The target was a MarR family transcriptional regulator from Rhodobacterales.

Target sequence: MLHDAARLLKADFERRARGYGLTLLQWRVLRQLAFSETGLRQTEIARRVESSPMTVSDVLDRLEGFGLVQREVDPDDSRAKRARITAKAEALLHEVKGIVAEAYDQALAGIDPAEREVLERCLQQIVANLETTDEDGKEDER

Starting minibinder sequence: QEGRRNLREAKSLFEIARILWDREGGPGSEDARHYEMLAVFFTLAALSAMIEEAEEAARRRRQ

The two are predicted to dock like this:
């Protein structure tokens, strides 16, 4: 049941977002930049999205070509650059908020707000438990 | 490895949502709610991928 629900929700979200022409990695990079108020260096982006510096460089080049990202000299180190989102990217991400909300509300229709909150807390705890196990694999071998 | 990436993305999104909730005064933070909804999506995707990976590994052991 959980696997089927996850698969159906993923397919629905992808269907709603298909017309934007961005890959999942491109979306992940944009989200990290939107959260950052001062922009991020390429190496920090690579760490956050767990991709190679070369892959992130290619992603940033494409996003810059779409007008979604711009790079500027890092005020703390003139040899480095920081990437930031543009106003075009802010508008795009605002539209995506509506898509996520619609997909979420449709999938959780009939579940009241208090029950949704419980579900979200339970899922957050599951993520925390699984991350602890993965990061500390020493316990799994005993 | 898709399961592990989705799990770490979900954790990151829950953390972003919490920070925005605290910074933007809690109940009124539309951005915090957005990232929480997205975190739920990646949690479910991670669990689905982990189950598929475990089933595939079990099939390889049988043979």
């Amino acid at each position: 049941m959980l696997h089927d629900a996850a698969r159906l929700l993923k397919a629905d979200f992808e269907r709603r977002a298909r017309g934007y022409g961005l890959t999942l990695l491109q979306w992940r990079v944009l989200r990290q930049l939107a959260f950052s108020e001062t922009g991020l260096r390429q190496t920090e982006i690579a760490r956050r999205v767990e991709s190679s510096p070369m892959t992130v460089s290619d992603v940033l080049d494409r996003l810059e070509g779409f007008g979604l990202v711009q790079r500027e000299v890092d005020p703390d180190d003139s040899r480095a650059k920081r990437a930031r989102i543009t106003a075009k990217a802010e508008a795009l991400l605002h539209e995506v908020k509506g898509i996520v909300a619609e997909a979420y509300d449709q999938a959780l229709a009939g579940i009241d707000p208090a029950e949704r909150e419980v579900l979200e807390r339970c899922l957050q705890q599951i993520v925390a438990n699984l991350e602890t196990t993965d990061e500390d694999g020493k316990e799994d071998e005993r | 490895q898709e399961g592990r990436r989705n799990l770490r993305e979900a954790k990151s999104l829950f953390e972003i949502a919490r920070i925005l909730w605290d910074r933007e005064g809690g109940p009124g933070s539309e951005d915090a709610r957005h990232y929480e909804m997205l975190a739920v999506f990646f949690t479910l995707a991670a669990l689905s991928a982990m189950i598929e990976e475990a089933e595939e590994a079990a099939r390889r052991r049988r043979q």

All structures and binding effects described here were computed, and none was measured.

## Variant 1: I16Q

For the I16Q variant, predicted affinity improved over the starting design. Position 16, in the binder's first helix, rested against target Phe35 as either isoleucine or glutamine. Elsewhere, binder Arg33 no longer sat close to the like-charged target Arg116. That may have helped, but the contacts at the edited site did not explain the gain. This variant became the template, the best design so far and the base for further edits.

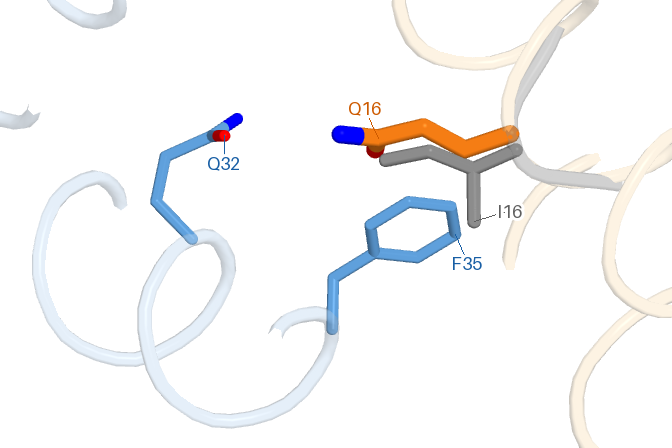
Close-up of I16Q, with the old side chain in gray, the new one in orange, and target Gln32 and Phe35 in blue. Each close-up shows one of several predicted models, with close polar atoms joined by dashes; the description keeps to bonds found in a majority of the models.

## Variant 2: A45F

Per the model, A45F probably enhanced recognition of the target. Ala45, in the binder's second helix, had only grazed target Ala6, whereas phenylalanine reached target Leu9, Lys10 and Phe13. The ring plausibly filled nonpolar space that a methyl group left empty, outweighing a lost contact between binder Leu44 and target Ala6. The edit was carried forward.

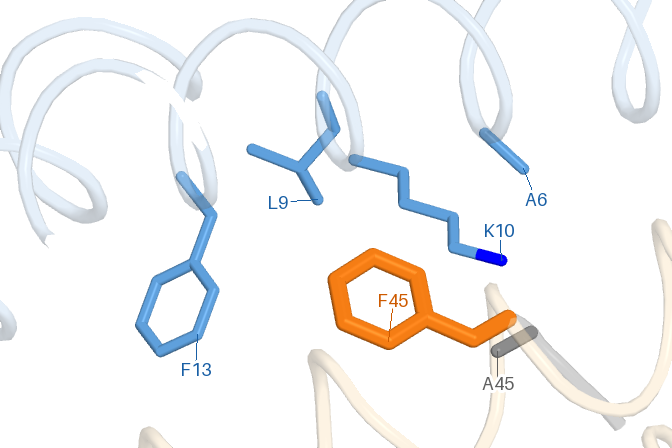
A45F beside target Ala6, Leu9, Lys10 and Phe13.

## Variant 3: T43L

Modelling T43L suggested far poorer binding. Thr43, in the binder's second helix, had nestled against target Leu123 and Val127; with leucine there, the binder could not be placed reliably on the target. Those nonpolar neighbours might seem to invite leucine, but the space may have been too tight for a longer side chain. The template kept Thr43.

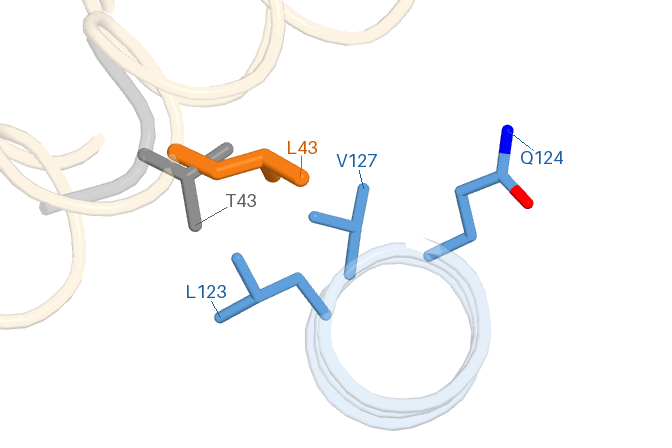
T43L beside target Leu123, Gln124 and Val127.

## Variant 4: V40Y and S48N

With V40Y and S48N, predicted engagement with the target faded. Both edits lay in the binder's second helix. Tyr40 kept valine's contacts with target Tyr104, Glu120 and Leu123 and added a hydrogen bond to target Gln124. Asn48 touched target His3 and Ala6 and still hydrogen-bonded to the histidine, but lacked the additional backbone hydrogen bond seen with serine. Either edit could have been responsible, and neither was kept.

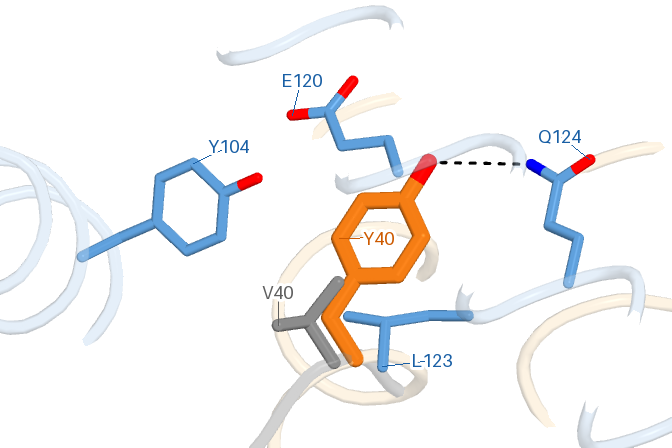
V40Y beside target Tyr104, Glu120, Leu123 and Gln124.

## Variant 5: D31N

The takeaway for D31N was that predicted binding improved. In the binder's second helix, Asp31's salt bridge to target Lys97 became a hydrogen bond from asparagine. New hydrogen bonds also appeared elsewhere: binder Gln16 to target Gln32, binder Arg23 to the backbone of target Phe35, and binder Tyr35 to the backbone of target Arg31. Salt bridges can be worth little when water competes for both charges, and the neutral amide may have let the binder settle more favorably. D31N joined the template.

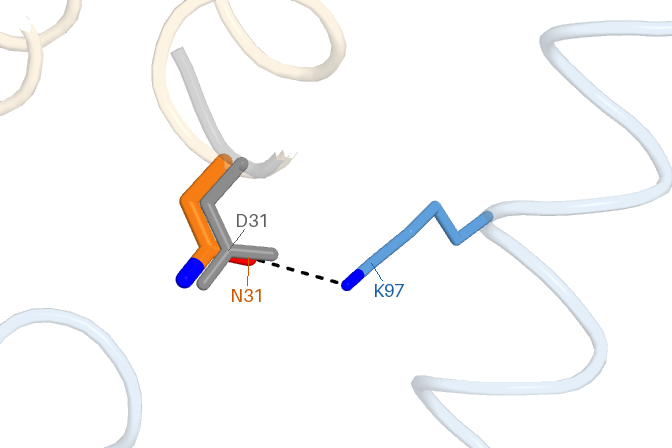
D31N beside target Lys97.

## Variant 6: E2W and L7R

The variant carrying E2W and L7R was predicted to associate far less readily than the template. In the binder's first helix, Trp2 leaned on target Lys10 where glutamate had formed a salt bridge. Binder Leu7 had touched target Val127, Leu130 and Glu131; arginine gave up Val127 while forming salt bridges with target Glu131 and Asp134. The new charge pairs apparently could not repay what was lost, though the cost of each edit was unknown. Both were dropped.

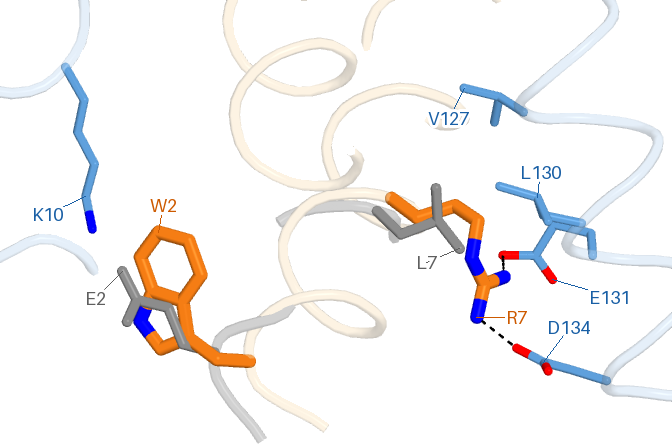
L7R and E2W beside target Lys10, Val127, Leu130, Glu131 and Asp134.

## Variant 7: G3A and V40T

For the G3A and V40T variant, computed affinity declined. Position 3, in the binder's first helix, made no lasting target contact before or after. Binder Thr40 still met target Tyr104 but lost valine's contacts with target Glu120 and Leu123. Threonine resembles valine with a hydroxyl in place of a methyl, so polarity at this site was the likelier problem, although G3A could not be excluded. The template stayed unchanged.

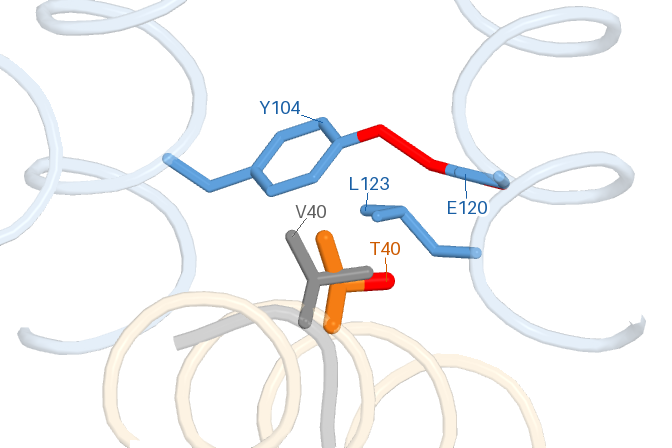
V40T beside target Tyr104, Glu120 and Leu123.

## Variant 8: R33E and M37Y

Per the model, R33E with M37Y probably left recognition intact. In the binder's second helix, Glu33 lost arginine's salt bridge to target Glu120. Binder Tyr37 retained methionine's contacts with target Ala101 and Tyr104, but not Val100. A new salt bridge between binder Glu30 and target Lys97 may have compensated, or the lost contacts may have mattered little. Neither edit was adopted.

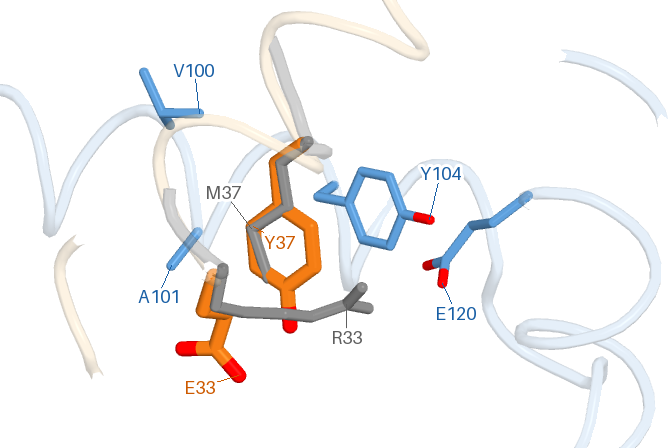
M37Y and R33E beside target Val100, Ala101, Tyr104 and Glu120.

## Variant 9: Y35E and F41D

Calculations on Y35E with F41D suggested much poorer binding, and yielded no dependable arrangement of the complex. In the template's second helix, Tyr35 had touched target Phe35 and hydrogen-bonded to the backbone of target Arg31. Binder Phe41 had sat among target Leu9, Val100, Ala103 and Tyr104. Burying a carboxylate in such a nonpolar pocket strips away its water without supplying an opposite charge. That made F41D a plausible cause, but both rings were removed together. The pair was discarded.

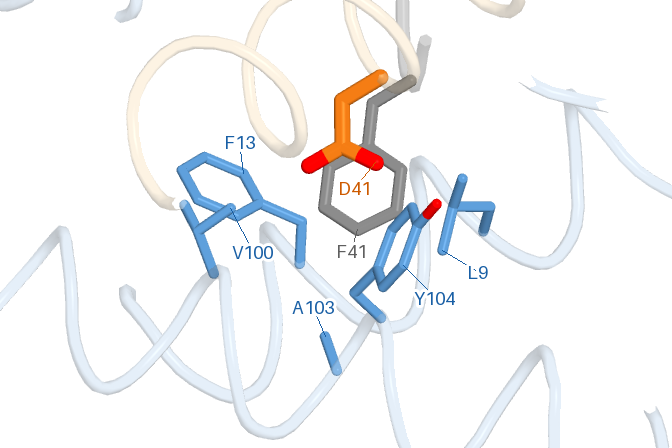
F41D beside target Leu9, Phe13, Val100, Ala103 and Tyr104.

## Variant 10: L13N and Q16F

With L13N and Q16F, modelled engagement fell sharply. In the binder's first helix, Leu13 had only brushed target Arg31, and asparagine found no steady partner. Binder Phe16 stayed against target Phe35 but could not reproduce glutamine's hydrogen bond to target Gln32. The hydrogen bonds from binder Arg23 and Tyr35 to the target backbone vanished too, suggesting that these polar contacts depended on one another. Neither edit was retained.

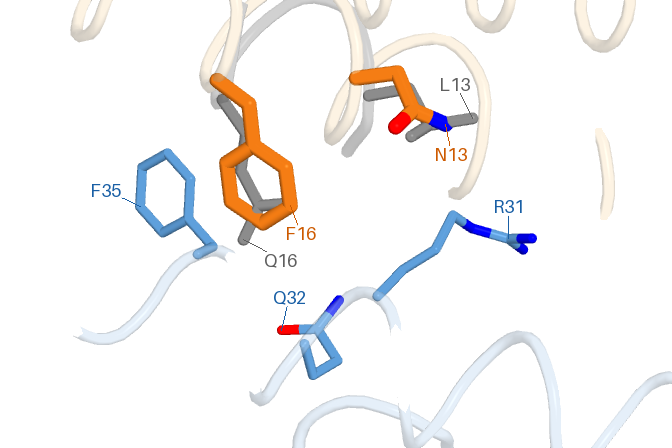
Q16F and L13N beside target Arg31, Gln32 and Phe35.

## Variant 11: Q16F

For Q16F alone, the upshot was that predicted binding deteriorated. The ring again met target Phe35, and the same hydrogen bonds disappeared. New contacts from binder Leu38 and Phe45 to target Phe13 did not make up the difference. Glutamine had now outranked both isoleucine and phenylalanine, perhaps because it could both pack and hydrogen-bond. The milder decline here implied that L13N had added harm in the previous variant, possibly because asparagine favors helices less than leucine does. Gln16 stayed in the template.

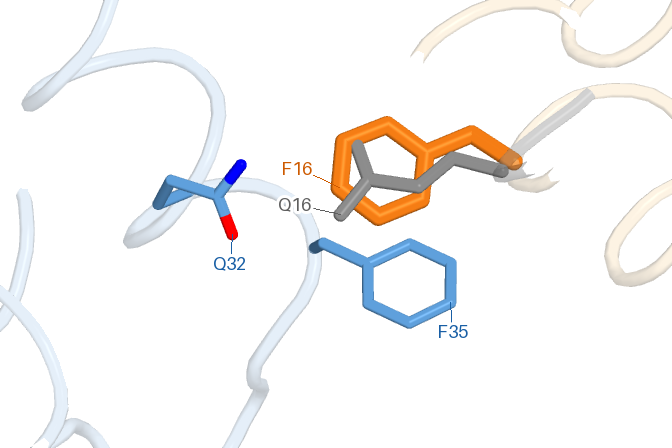
Q16F beside target Gln32 and Phe35.

## Variant 12: R23V

The R23V variant was expected to associate less readily than the template. Arg23, in the binder's first helix, had hydrogen-bonded to the backbone of target Phe35, while valine made no stable contact. Binder Ile19 also lost touch with target Phe35, and binder Tyr35 lost its bond to the backbone of target Arg31. A long hydrogen-bond donor seemed to secure this edge of the interface, and arginine was retained.

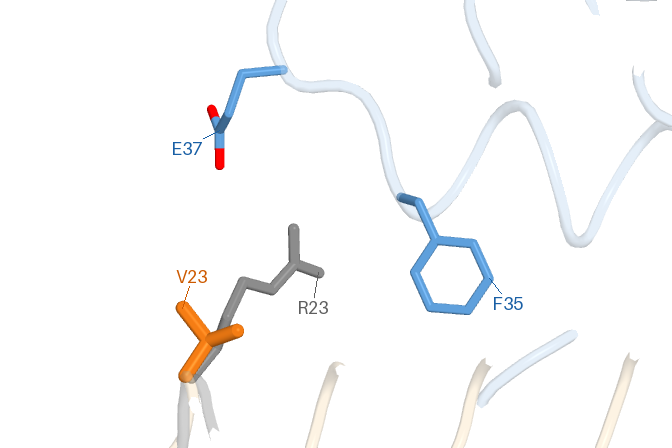
R23V beside target Phe35 and Glu37.

## Variant 13: L20F

For the L20F variant, predicted affinity held steady. Either side chain at this position in the binder's first helix lay against target Phe35. Farther away, binder Leu38, Phe42 and Phe45 gained contact with target Phe13, while binder Phe41, Phe42 and Leu47 parted from target Val100, Leu24 and Leu2, respectively. The larger ring appeared to redistribute packing without net benefit, and the template kept Leu20.

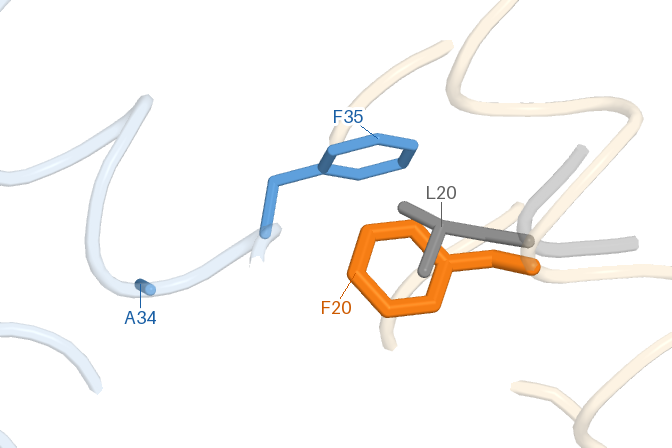
L20F beside target Ala34 and Phe35.

## Variant 14: V40Y

Modelling V40Y on its own suggested poorer binding. Tyrosine again preserved the contacts with target Tyr104, Glu120 and Leu123 and hydrogen-bonded to target Gln124. Packing shifted around it: binder Phe14 and Leu47 gained target Val127 and Ile126, respectively, while binder Leu7, Lys11 and Phe42 lost target Glu131, Val127 and Leu24. The bulky ring may have disturbed the fit by more than its hydrogen bond was worth. Together with the threonine variant, this pointed toward a compact, nonpolar residue here. Valine remained.

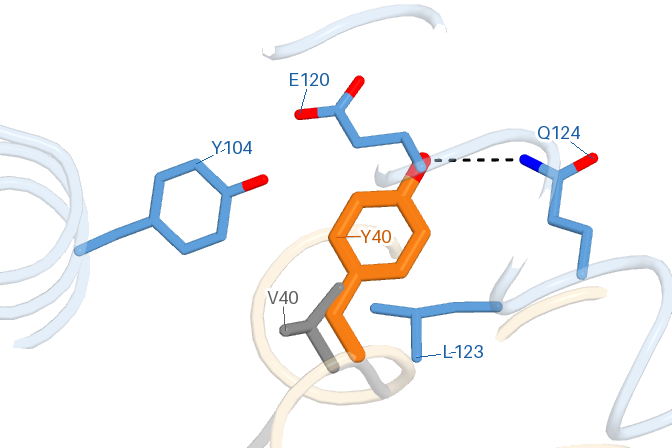
V40Y beside target Tyr104, Glu120, Leu123 and Gln124.

## Variant 15: F14I

According to the model, F14I probably left recognition unchanged. Phe14, in the binder's first helix, had covered target Leu123 and Gln124, whereas isoleucine covered target Gln124 and Val127. Trading one nonpolar neighbour for another seemed an even exchange, suggesting that an aromatic ring was not essential here. The edit was not carried forward.

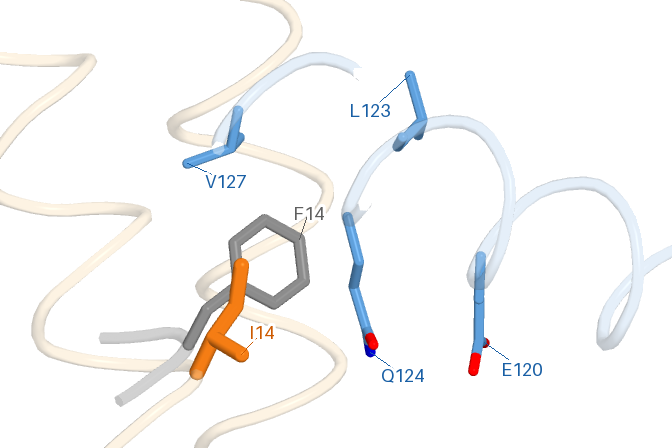
F14I beside target Glu120, Leu123, Gln124 and Val127.

## Variant 16: E36L and M37E

With E36L and M37E, predicted engagement intensified. Glu36, in the binder's second helix, had pressed its negative charge close to target Glu120; leucine kept the contact without the repulsion. Binder Glu37 still touched target Ala101 and Tyr104 but lost methionine's contact with target Val100. Elsewhere, binder Tyr35 settled against target Arg31, and binder Phe42 left target Leu24. Relief of the repulsion was a reasonable explanation, although neither edit was tested alone. Both entered the template.

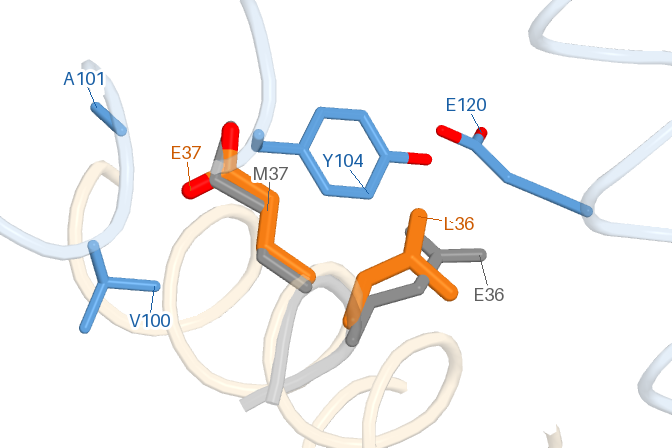
M37E and E36L beside target Val100, Ala101, Tyr104 and Glu120.

## Variant 17: L36K

The takeaway for L36K was that computed binding held steady. Like leucine, binder Lys36 lay against target Glu120, and no salt bridge appeared despite the opposite charges. The tie fitted the idea that avoiding a negative charge at this position mattered more than supplying a positive one. Leu36 stayed in the template.

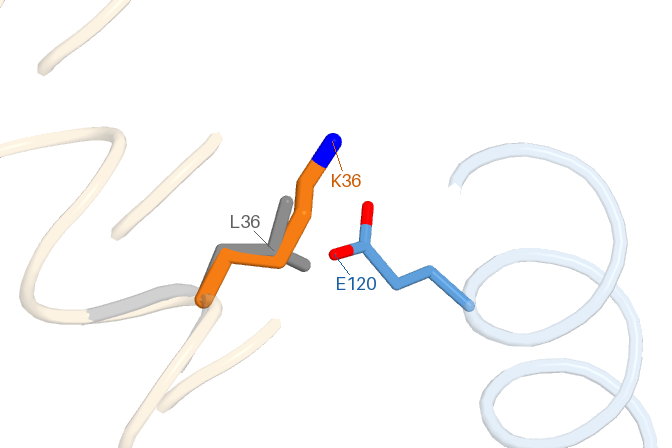
L36K beside target Glu120.

## Variant 18: L20Y and F41M

The variant with L20Y and F41M was predicted to associate less readily than the template. Binder Tyr20 maintained the contact with target Phe35. Binder Met41 kept target Leu9 and picked up Phe13, but lost Val100, Ala103 and Tyr104. Among other shifts, binder Tyr35 no longer rested on target Arg31 or Phe35, and binder Glu37 came near the like-charged target Asp105. Since binder position 20 had tolerated a ring before, poorer filling of the pocket by methionine was the likelier cause, though unproven. Both edits were dropped.

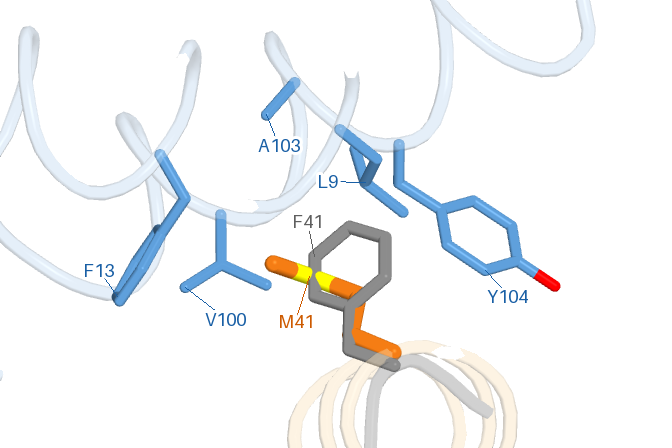
F41M beside target Leu9, Phe13, Val100, Ala103 and Tyr104.

## Variant 19: F14Y

For the F14Y variant, modelled affinity stayed about the same. Binder Tyr14 preserved phenylalanine's packing against target Leu123 and Gln124 and added hydrogen bonding to the target backbone at Glu120 and Gln124. A hydroxyl gives up bonds to water when it enters an interface, which may explain why the new bonds brought no clear gain. The template kept Phe14.

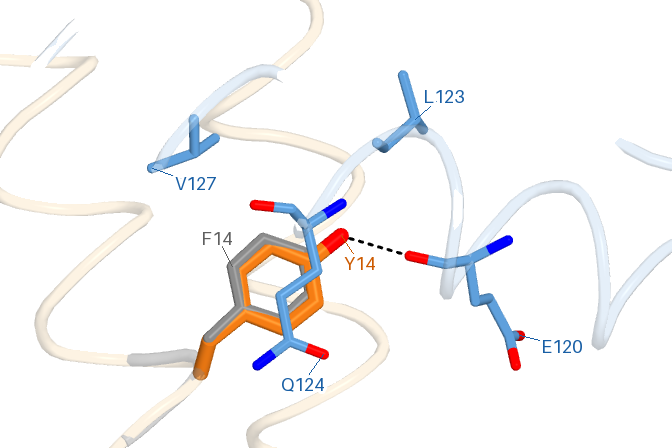
F14Y beside target Glu120, Leu123, Gln124 and Val127.

## The design and its target

The best design overall carried I16Q, D31N, E36L, M37E and A45F, and was predicted to bind far better than the starting design.

Final sequence: QEGRRNLREAKSLFEQARILWDREGGPGSENARHYLELAVFFTLFALSAMIEEAEEAARRRRQ

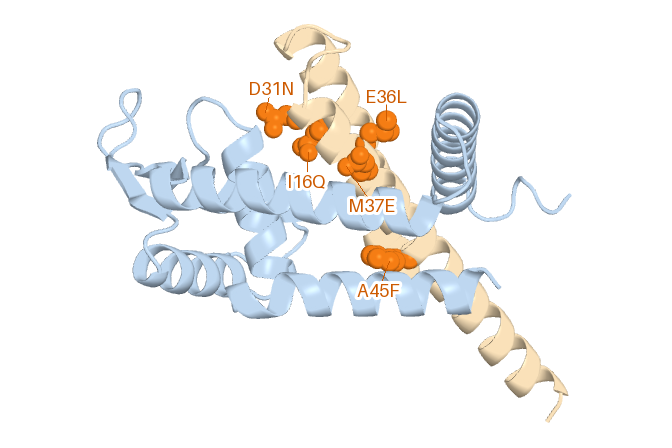
The whole final complex, with the target in pale blue, the binder in pale orange and the side chains that differ from the start as orange spheres.

The predictions favored a nonpolar core on the binder's second helix, with each side chain sized to its site. Phenylalanine suited position 41, among target Leu9, Val100, Ala103 and Tyr104, and position 45, against target Leu9 and Lys10. Near target Leu123, the preference was for the binder's small, branched Val40 and Thr43. On the first helix, Leu7 covered target Val127 and Leu130 and Glu2 paired with target Lys10, and replacing them together was costly.

Around target Arg31, Gln32 and Phe35, the predictions favored hydrogen-bonding side chains, namely binder Gln16, Arg23 and probably Tyr35. Opposite target Lys97, they preferred asparagine to aspartate at binder position 31. Leucine and lysine served equally at binder position 36, while positions 14 and 20 accepted other large, mostly nonpolar residues.

They argued against extra bulk at binder positions 40 and 43, and against nonpolar replacements at 16 and 23. Paired edits suggested, less firmly, avoiding polarity at 40, a charge or loss of the ring at 41, and an acidic residue facing target Glu120. An added hydrogen bond or salt bridge did not by itself ensure better predicted binding, especially where the surrounding packing was disturbed.